# Mutations in a minibinder against a ketosteroid isomerase-like protein

The target was a ketosteroid isomerase-like protein from *Povalibacter*.

Target sequence: MTQSCSAAEVTAVVSGLEGHQDFLLAAQSFYAQDIVWVAPARGIRVVGREAVIAHQQREAASMWNPEFTFLRRSNNERQIIDEFAVRFVCTGNTIDSAPVRNGDLVELKRLRILEVQSGRVVHETCIENWTVLETVE

Starting minibinder: MSESDDALEILKSAIDYVKDQLNQNYKHSSNPPDFAKKVARVLESIERLFDFLDIDEEERKEFEEKIIDVLKYAKKLLEEL

Here is the predicted structure of the unmutated complex.
Amino acid sequence: MTQSCSAAEVTAVVSGLEGHQDFLLAAQSFYAQDIVWVAPARGIRVVGREAVIAHQQREAASMWNPEFTFLRRSNNERQIIDEFAVRFVCTGNTIDSAPVRNGDLVELKRLRILEVQSGRVVHETCIENWTVLETVE
Amino acid sequence: MSESDDALEILKSAIDYVKDQLNQNYKHSSNPPDFAKKVARVLESIERLFDFLDIDEEERKEFEEKIIDVLKYAKKLLEEL
């Protein structure tokens, strides 16, 4: 019976994020095959484990020197909600539909809402707050 | 109770994030229908949170009022666009 373990694995990964590859590896084991990932404020919807991981990989690749700060967590048998911030310099390609530019020092605050069914995450919603701390000319 | 406190703070953060995004989108939007869709999507996401959180009746009323306030604010912004 792995239901609680799956929720605990997601919780531990979010709490200890130090590199995007470790996060994406963990997500391969707890995402459902047909997971739906949404960032509602940016109008983004991605379906499928591989596609969702690839999407998050592209976003992480635009984050230079990311610094994660865990803020708070709420969870029960069906849902895990993590609030965290990541501070980074935006580099490379622009993150899709985000209000930031290459060179910006950005603080992204995110509520990551994970819906769990049968020990797997079937839906992830990201409620986001983007703040540009410094702009590079 | 401490888990309930974290859930309440999460909901307060969600409301604040939405208000900030409404303000940003209002100031820079030239497409009212797209703005309306984005607002609706975010509010639906908050309502999904509501269905799963373990909060008491008084806290539930507080968040229902805050969600209603966000809806009124969003409606006001859409009427101006």

All structures and binding effects described here were computed predictions, not measurements.

## 1. I10Q and F52M

Binder I10, in helix 1, packed against target R72, S74, I81 and L111, while F52, in helix 3, lay against target R78 and Q79. Computed binding went up with both replaced. Q10 hydrogen-bonded to S74 and the I81 backbone, and M52 rested on target E115. Glutamine may suit these exposed strands, although neither mutation was tested alone. This candidate became the parent sequence.

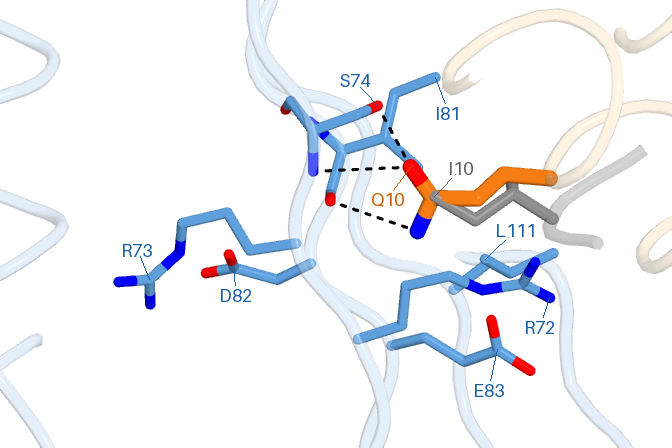
I10Q near target R72, S74 and I81, with the old side chain gray, the new one orange and target residues blue. Here and below, any dashes link polar atoms that lie close in one sampled model; the text counts only contacts that most of the models share.

## 2. Q21N

In helix 1, Q21 packed on target N129 and W130 and hydrogen-bonded to the W130 backbone. Shortening it sent computed binding down. N21 only grazed E128 and W130, probably lacking the reach for that bond. The parent kept Q21.

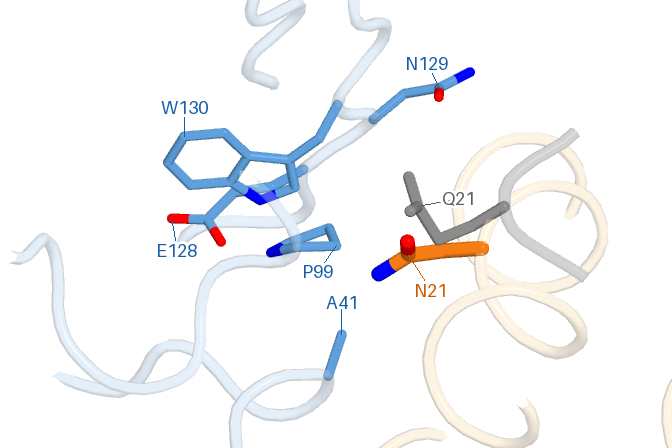
Q21N with target E128, N129 and W130.

## 3. Q10M

Methionine replaced the glutamine bonded to target S74 and I81. Computed binding held roughly level. M10 packed broadly across target R72–S74, I81–E83 and L111, which perhaps compensated for the lost hydrogen bonds. Q10 was retained.

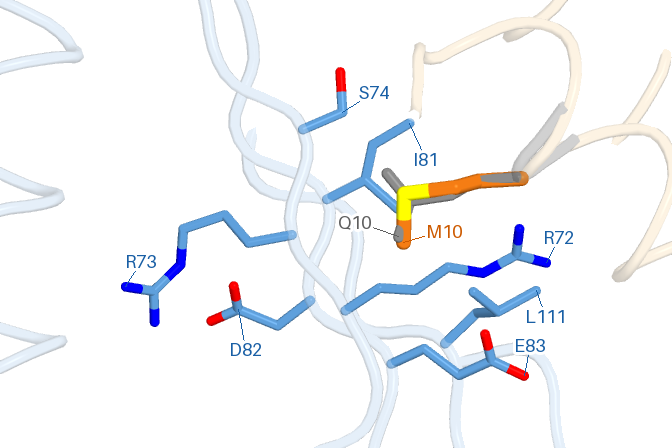
Q10M with target R72, S74, I81 and E83.

## 4. Q21H

Histidine took the place of the glutamine lying against target N129 and W130. Computed binding went down, and the candidate was dropped. H21 packed on P99, N129 and W130 but, like asparagine, missed the W130 backbone bond, suggesting that glutamine's length and flexibility mattered.

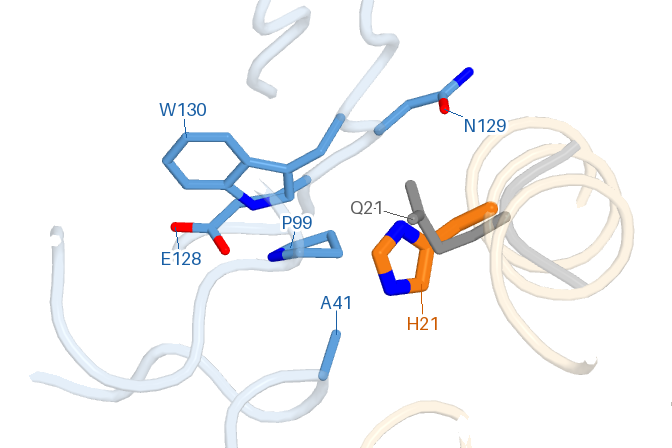
Q21H with target P99, N129 and W130.

## 5. S45R

The small S45 of helix 3 sat against target P40. With arginine there, computed binding fell. R45 formed a salt bridge with target E115 and a hydrogen bond with H123, but binder R41 lost its hold on target P40 and G43. That loss apparently outweighed the gains, and serine stayed.

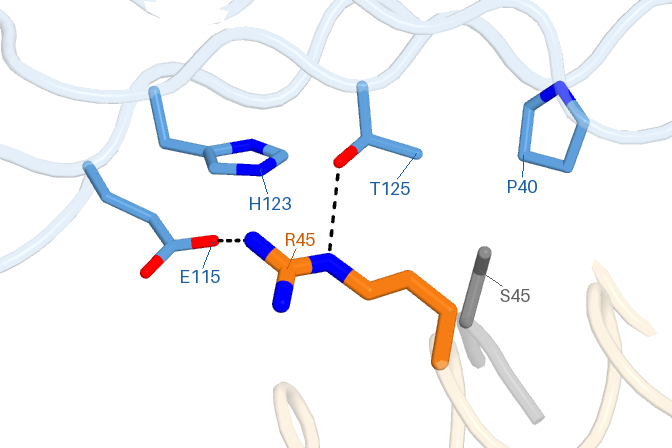
S45R with target P40, E115 and H123.

## 6. L11V and V42A

Binder L11 (helix 1) packed on target I81, and V42 (helix 3) on target P40, A41 and I127. Trimming both lowered computed binding. V11 had no stable contact and A42 merely brushed P40, so lost hydrophobic packing at either site could have been responsible. Neither was kept.

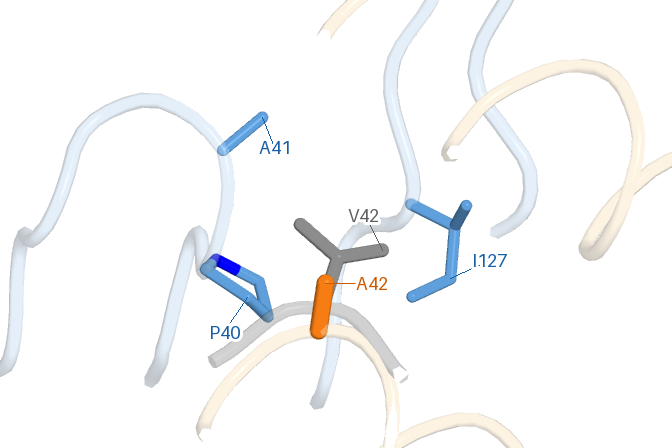
V42A with target P40, A41 and I127.

## 7. D6F and Q10W

Aromatics replaced D6, which skimmed target S74 from helix 1, and Q10, which bonded to S74 and I81. Computed binding went down sharply, and the candidate was discarded. No reliable pose emerged. Tryptophan may have been too bulky where slender side chains fitted, but F6 could also have contributed.

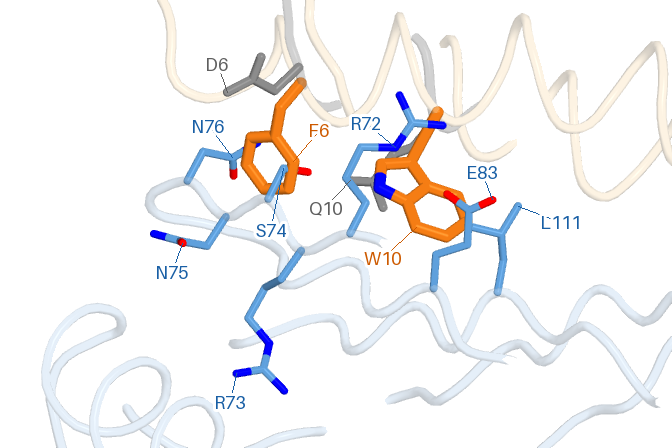
Q10W and D6F with target R72, S74, N75 and E83.

## 8. Y17W

Y17, in helix 1, hydrogen-bonded to target E83 and covered the strand residues K109–L111 and I127–N129. Tryptophan raised computed binding and entered the parent sequence. W17 covered much the same patch without the E83 bond, so a broad ring seemed more valuable than tyrosine's hydroxyl.

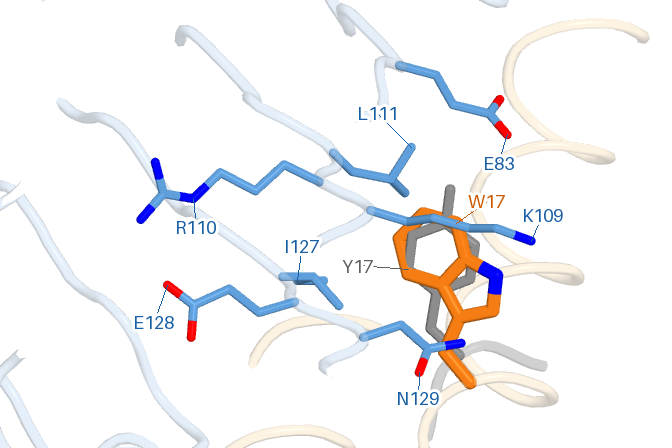
Y17W with target E83, K109, L111 and I127.

## 9. I46Q and R48W

In helix 3, I46 lightly touched target I127, and R48 formed a salt bridge with target E115. A steep drop in computed binding followed the double mutation. The complex could not be modelled with confidence. Tryptophan cannot supply the salt bridge, while glutamine may have disturbed the binder's own packing. The parent was unchanged.

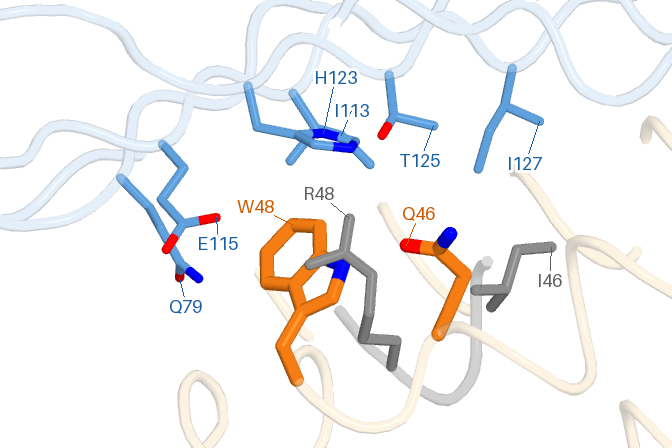
R48W and I46Q with target E115, H123 and I127.

## 10. Q24N

Q24, in a binder loop, made only glancing contact with target N129, W130 and T131. Computed binding went up, and N24 was carried forward. It had no persistent contact itself, but binder Q21 exchanged its N129 hydrogen bond for one to the target's E128 backbone, and binder K38 settled on target A41. The benefit was probably indirect.

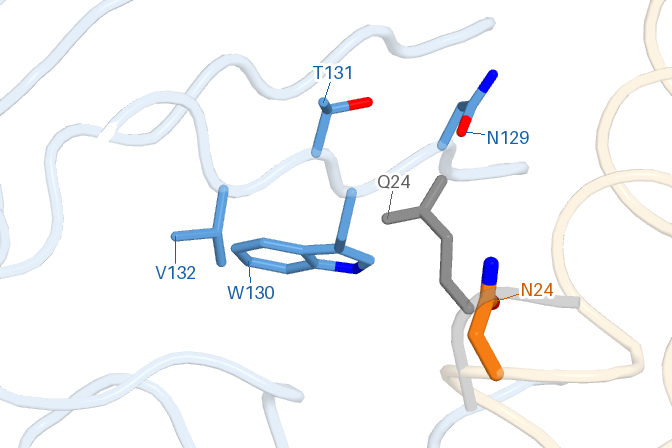
Q24N with target N129, W130 and T131.

## 11. E9D and K38R

Binder E9 (helix 1) grazed target R72, and K38 (helix 3) packed on target A41. These charge-preserving mutations left computed binding about the same. D9 remained peripheral, and R38 added a hydrogen bond to the A41 backbone without evident benefit. The candidate was set aside.

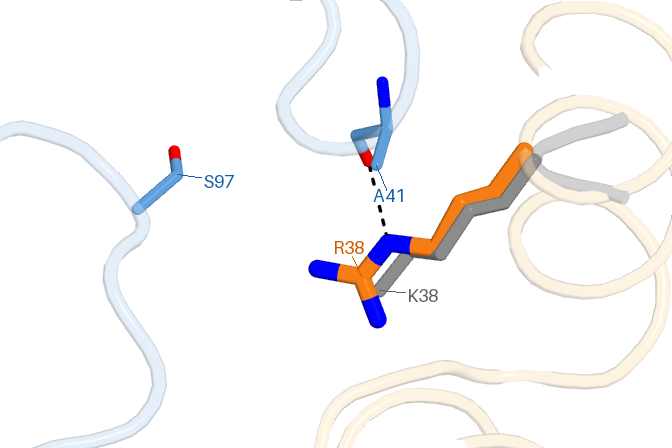
K38R with target A41 and S97.

## 12. A7M

A7, in helix 1, was just within reach of target S74, Q79 and I81. Computed binding hardly moved with methionine. M7 packed on these residues and on N75 and N76, but binder Q10 lost its bond to the I81 backbone, possibly cancelling the gain. Alanine remained.

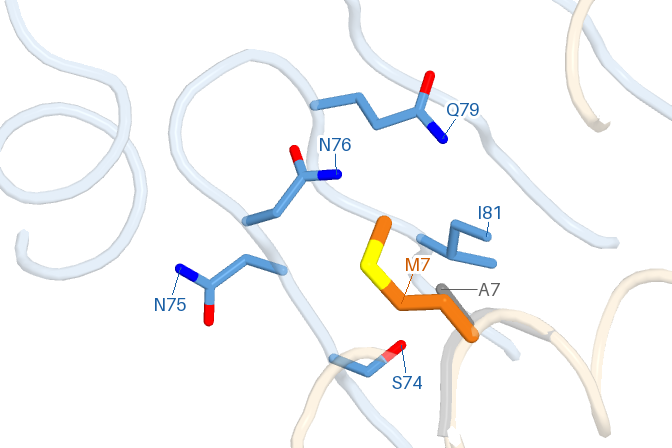
A7M with target S74, N75, Q79 and I81.

## 13. K38R

The lysine resting on target A41 was now mutated alone. Computed binding was essentially unchanged. R38 again bonded to the A41 backbone, which evidently added little by itself, and the parent kept lysine.

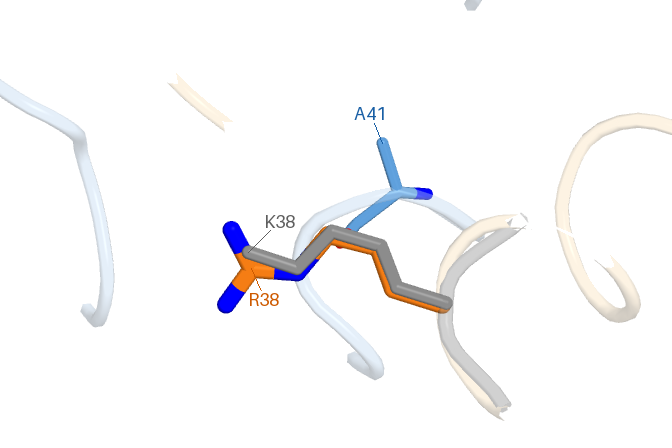
K38R beside target A41.

## 14. D6K and K38R

This candidate changed both D6, at the fringe of target S74, and K38, against target A41. Computed binding rose, and both mutations joined the parent sequence. R38 made its backbone bond, K6 only brushed R73 and S74, and binder S13 gained a hydrogen bond to target R72. Since K38R alone was neutral, D6K or the combination was likely responsible, though K6's own contacts did not explain why.

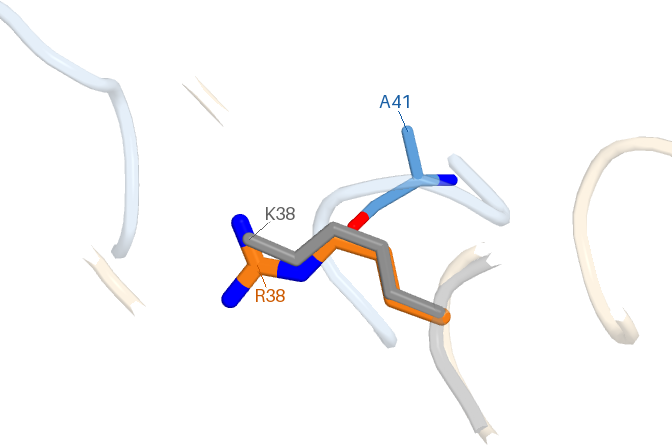
K38R and target A41.

## 15. W17F and V42T

W17 covered the patch around target L111 and I127, while V42 packed on target A41. Computed binding went down for the pair, which was not adopted. F17 no longer reached target E83, and T42 packed on P40 and bonded to the A41 backbone. The smaller ring may have been the cause, but its effect could not be separated from threonine's.

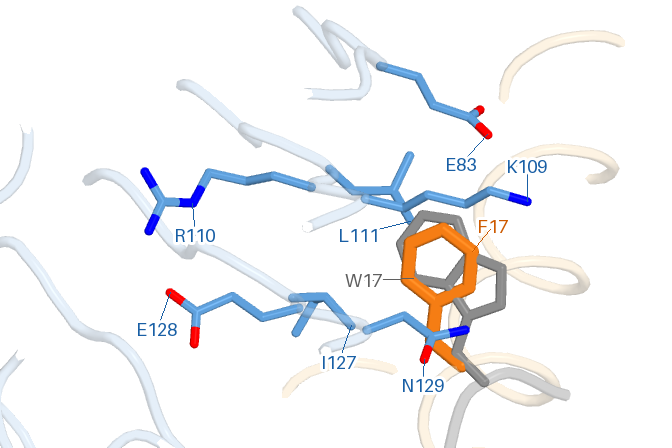
W17F with target E83, K109, L111 and I127.

## 16. N25D and S45N

N25, in helix 2, packed on the target's loop residue P99 and bonded to the W130 backbone, while S45 touched target P40. Computed binding plunged. The binder shifted, neither new residue held a contact, and Q10 and Q21 lost hydrogen bonds. Aspartate lacks asparagine's hydrogen-bond donor, and N45 may have been too large. Both were rejected.

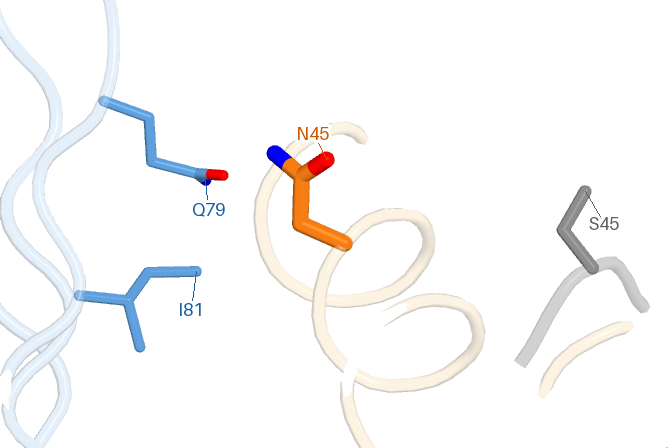
S45N with target Q79 and I81.

## 17. D5E and N25V

D5, in helix 1, had no lasting target contact, whereas N25 engaged target P99 and W130. Computed binding declined, so the parent stood. E5 also made no steady contact, and V25 only skimmed target A41. Loss of the W130 bond was the likelier cause, although N25V was not tested alone.

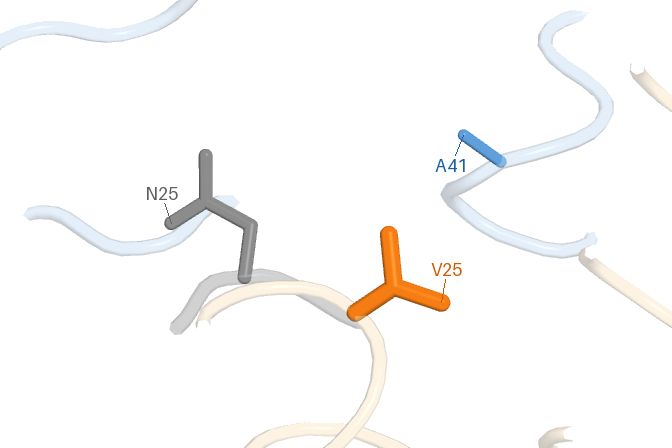
N25V with target A41.

## 18. Q10E and Y26R

By now Q10 hydrogen-bonded to target S74 and E83 and to the backbone of R72 and I81, while Y26, in helix 2, packed on target A41. Computed binding went far down, and neither mutation was kept. No dependable pose was found. Glutamate beside the target's E83 would invite repulsion, but losing the Y26 ring may also have mattered.

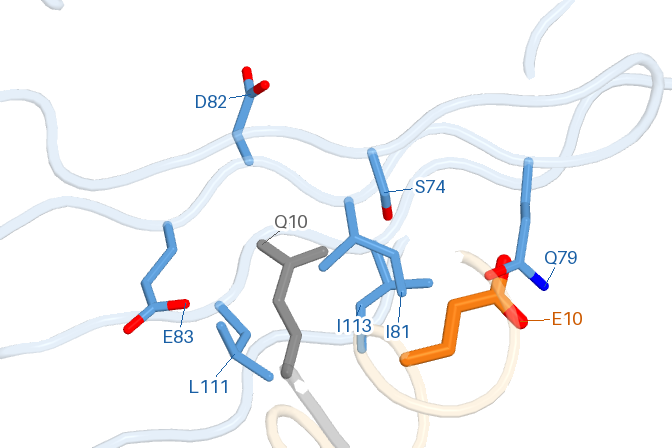
Q10E with target S74, I81, D82 and E83.

## The resulting design and the target's preferences

The best design was candidate 14, carrying D6K, I10Q, Y17W, Q24N, K38R and F52M. Its computed binding was far above that of the starting design, and its interface was predicted with confidence.

Final sequence: MSESDKALEQLKSAIDWVKDQLNNNYKHSSNPPDFAKRVARVLESIERLFDMLDIDEEERKEFEEKIIDVLKYAKKLLEEL

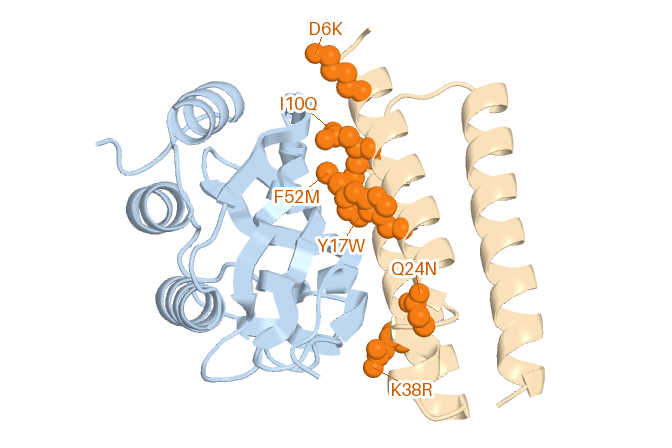
The final complex, with the target pale blue, the binder pale orange and side chains differing from the start as orange spheres.

Along the target's strands, the predictions favored a slender, uncharged side chain at binder position 10, either glutamine or methionine, and tryptophan at 17 over target L111 and I127. Near target W130, they favored amides able to reach the backbone: glutamine at 21 and, less certainly, asparagine at 25. In helix 3, they favored a small serine at 45, with R41 engaging target P40. Paired mutations also pointed to keeping hydrophobic L11 and V42, and R48 opposite target E115. N24, and K6 together with R38, seemed to help indirectly.

The predictions argued against asparagine or histidine at 21 and arginine at 45. More tentatively, they disfavored bulk or negative charge at 10, a smaller ring at 17, and removal of the amide at 25 or the charge at 48. Additional contacts often brought no computed gain, particularly when existing hydrogen bonds were lost in exchange.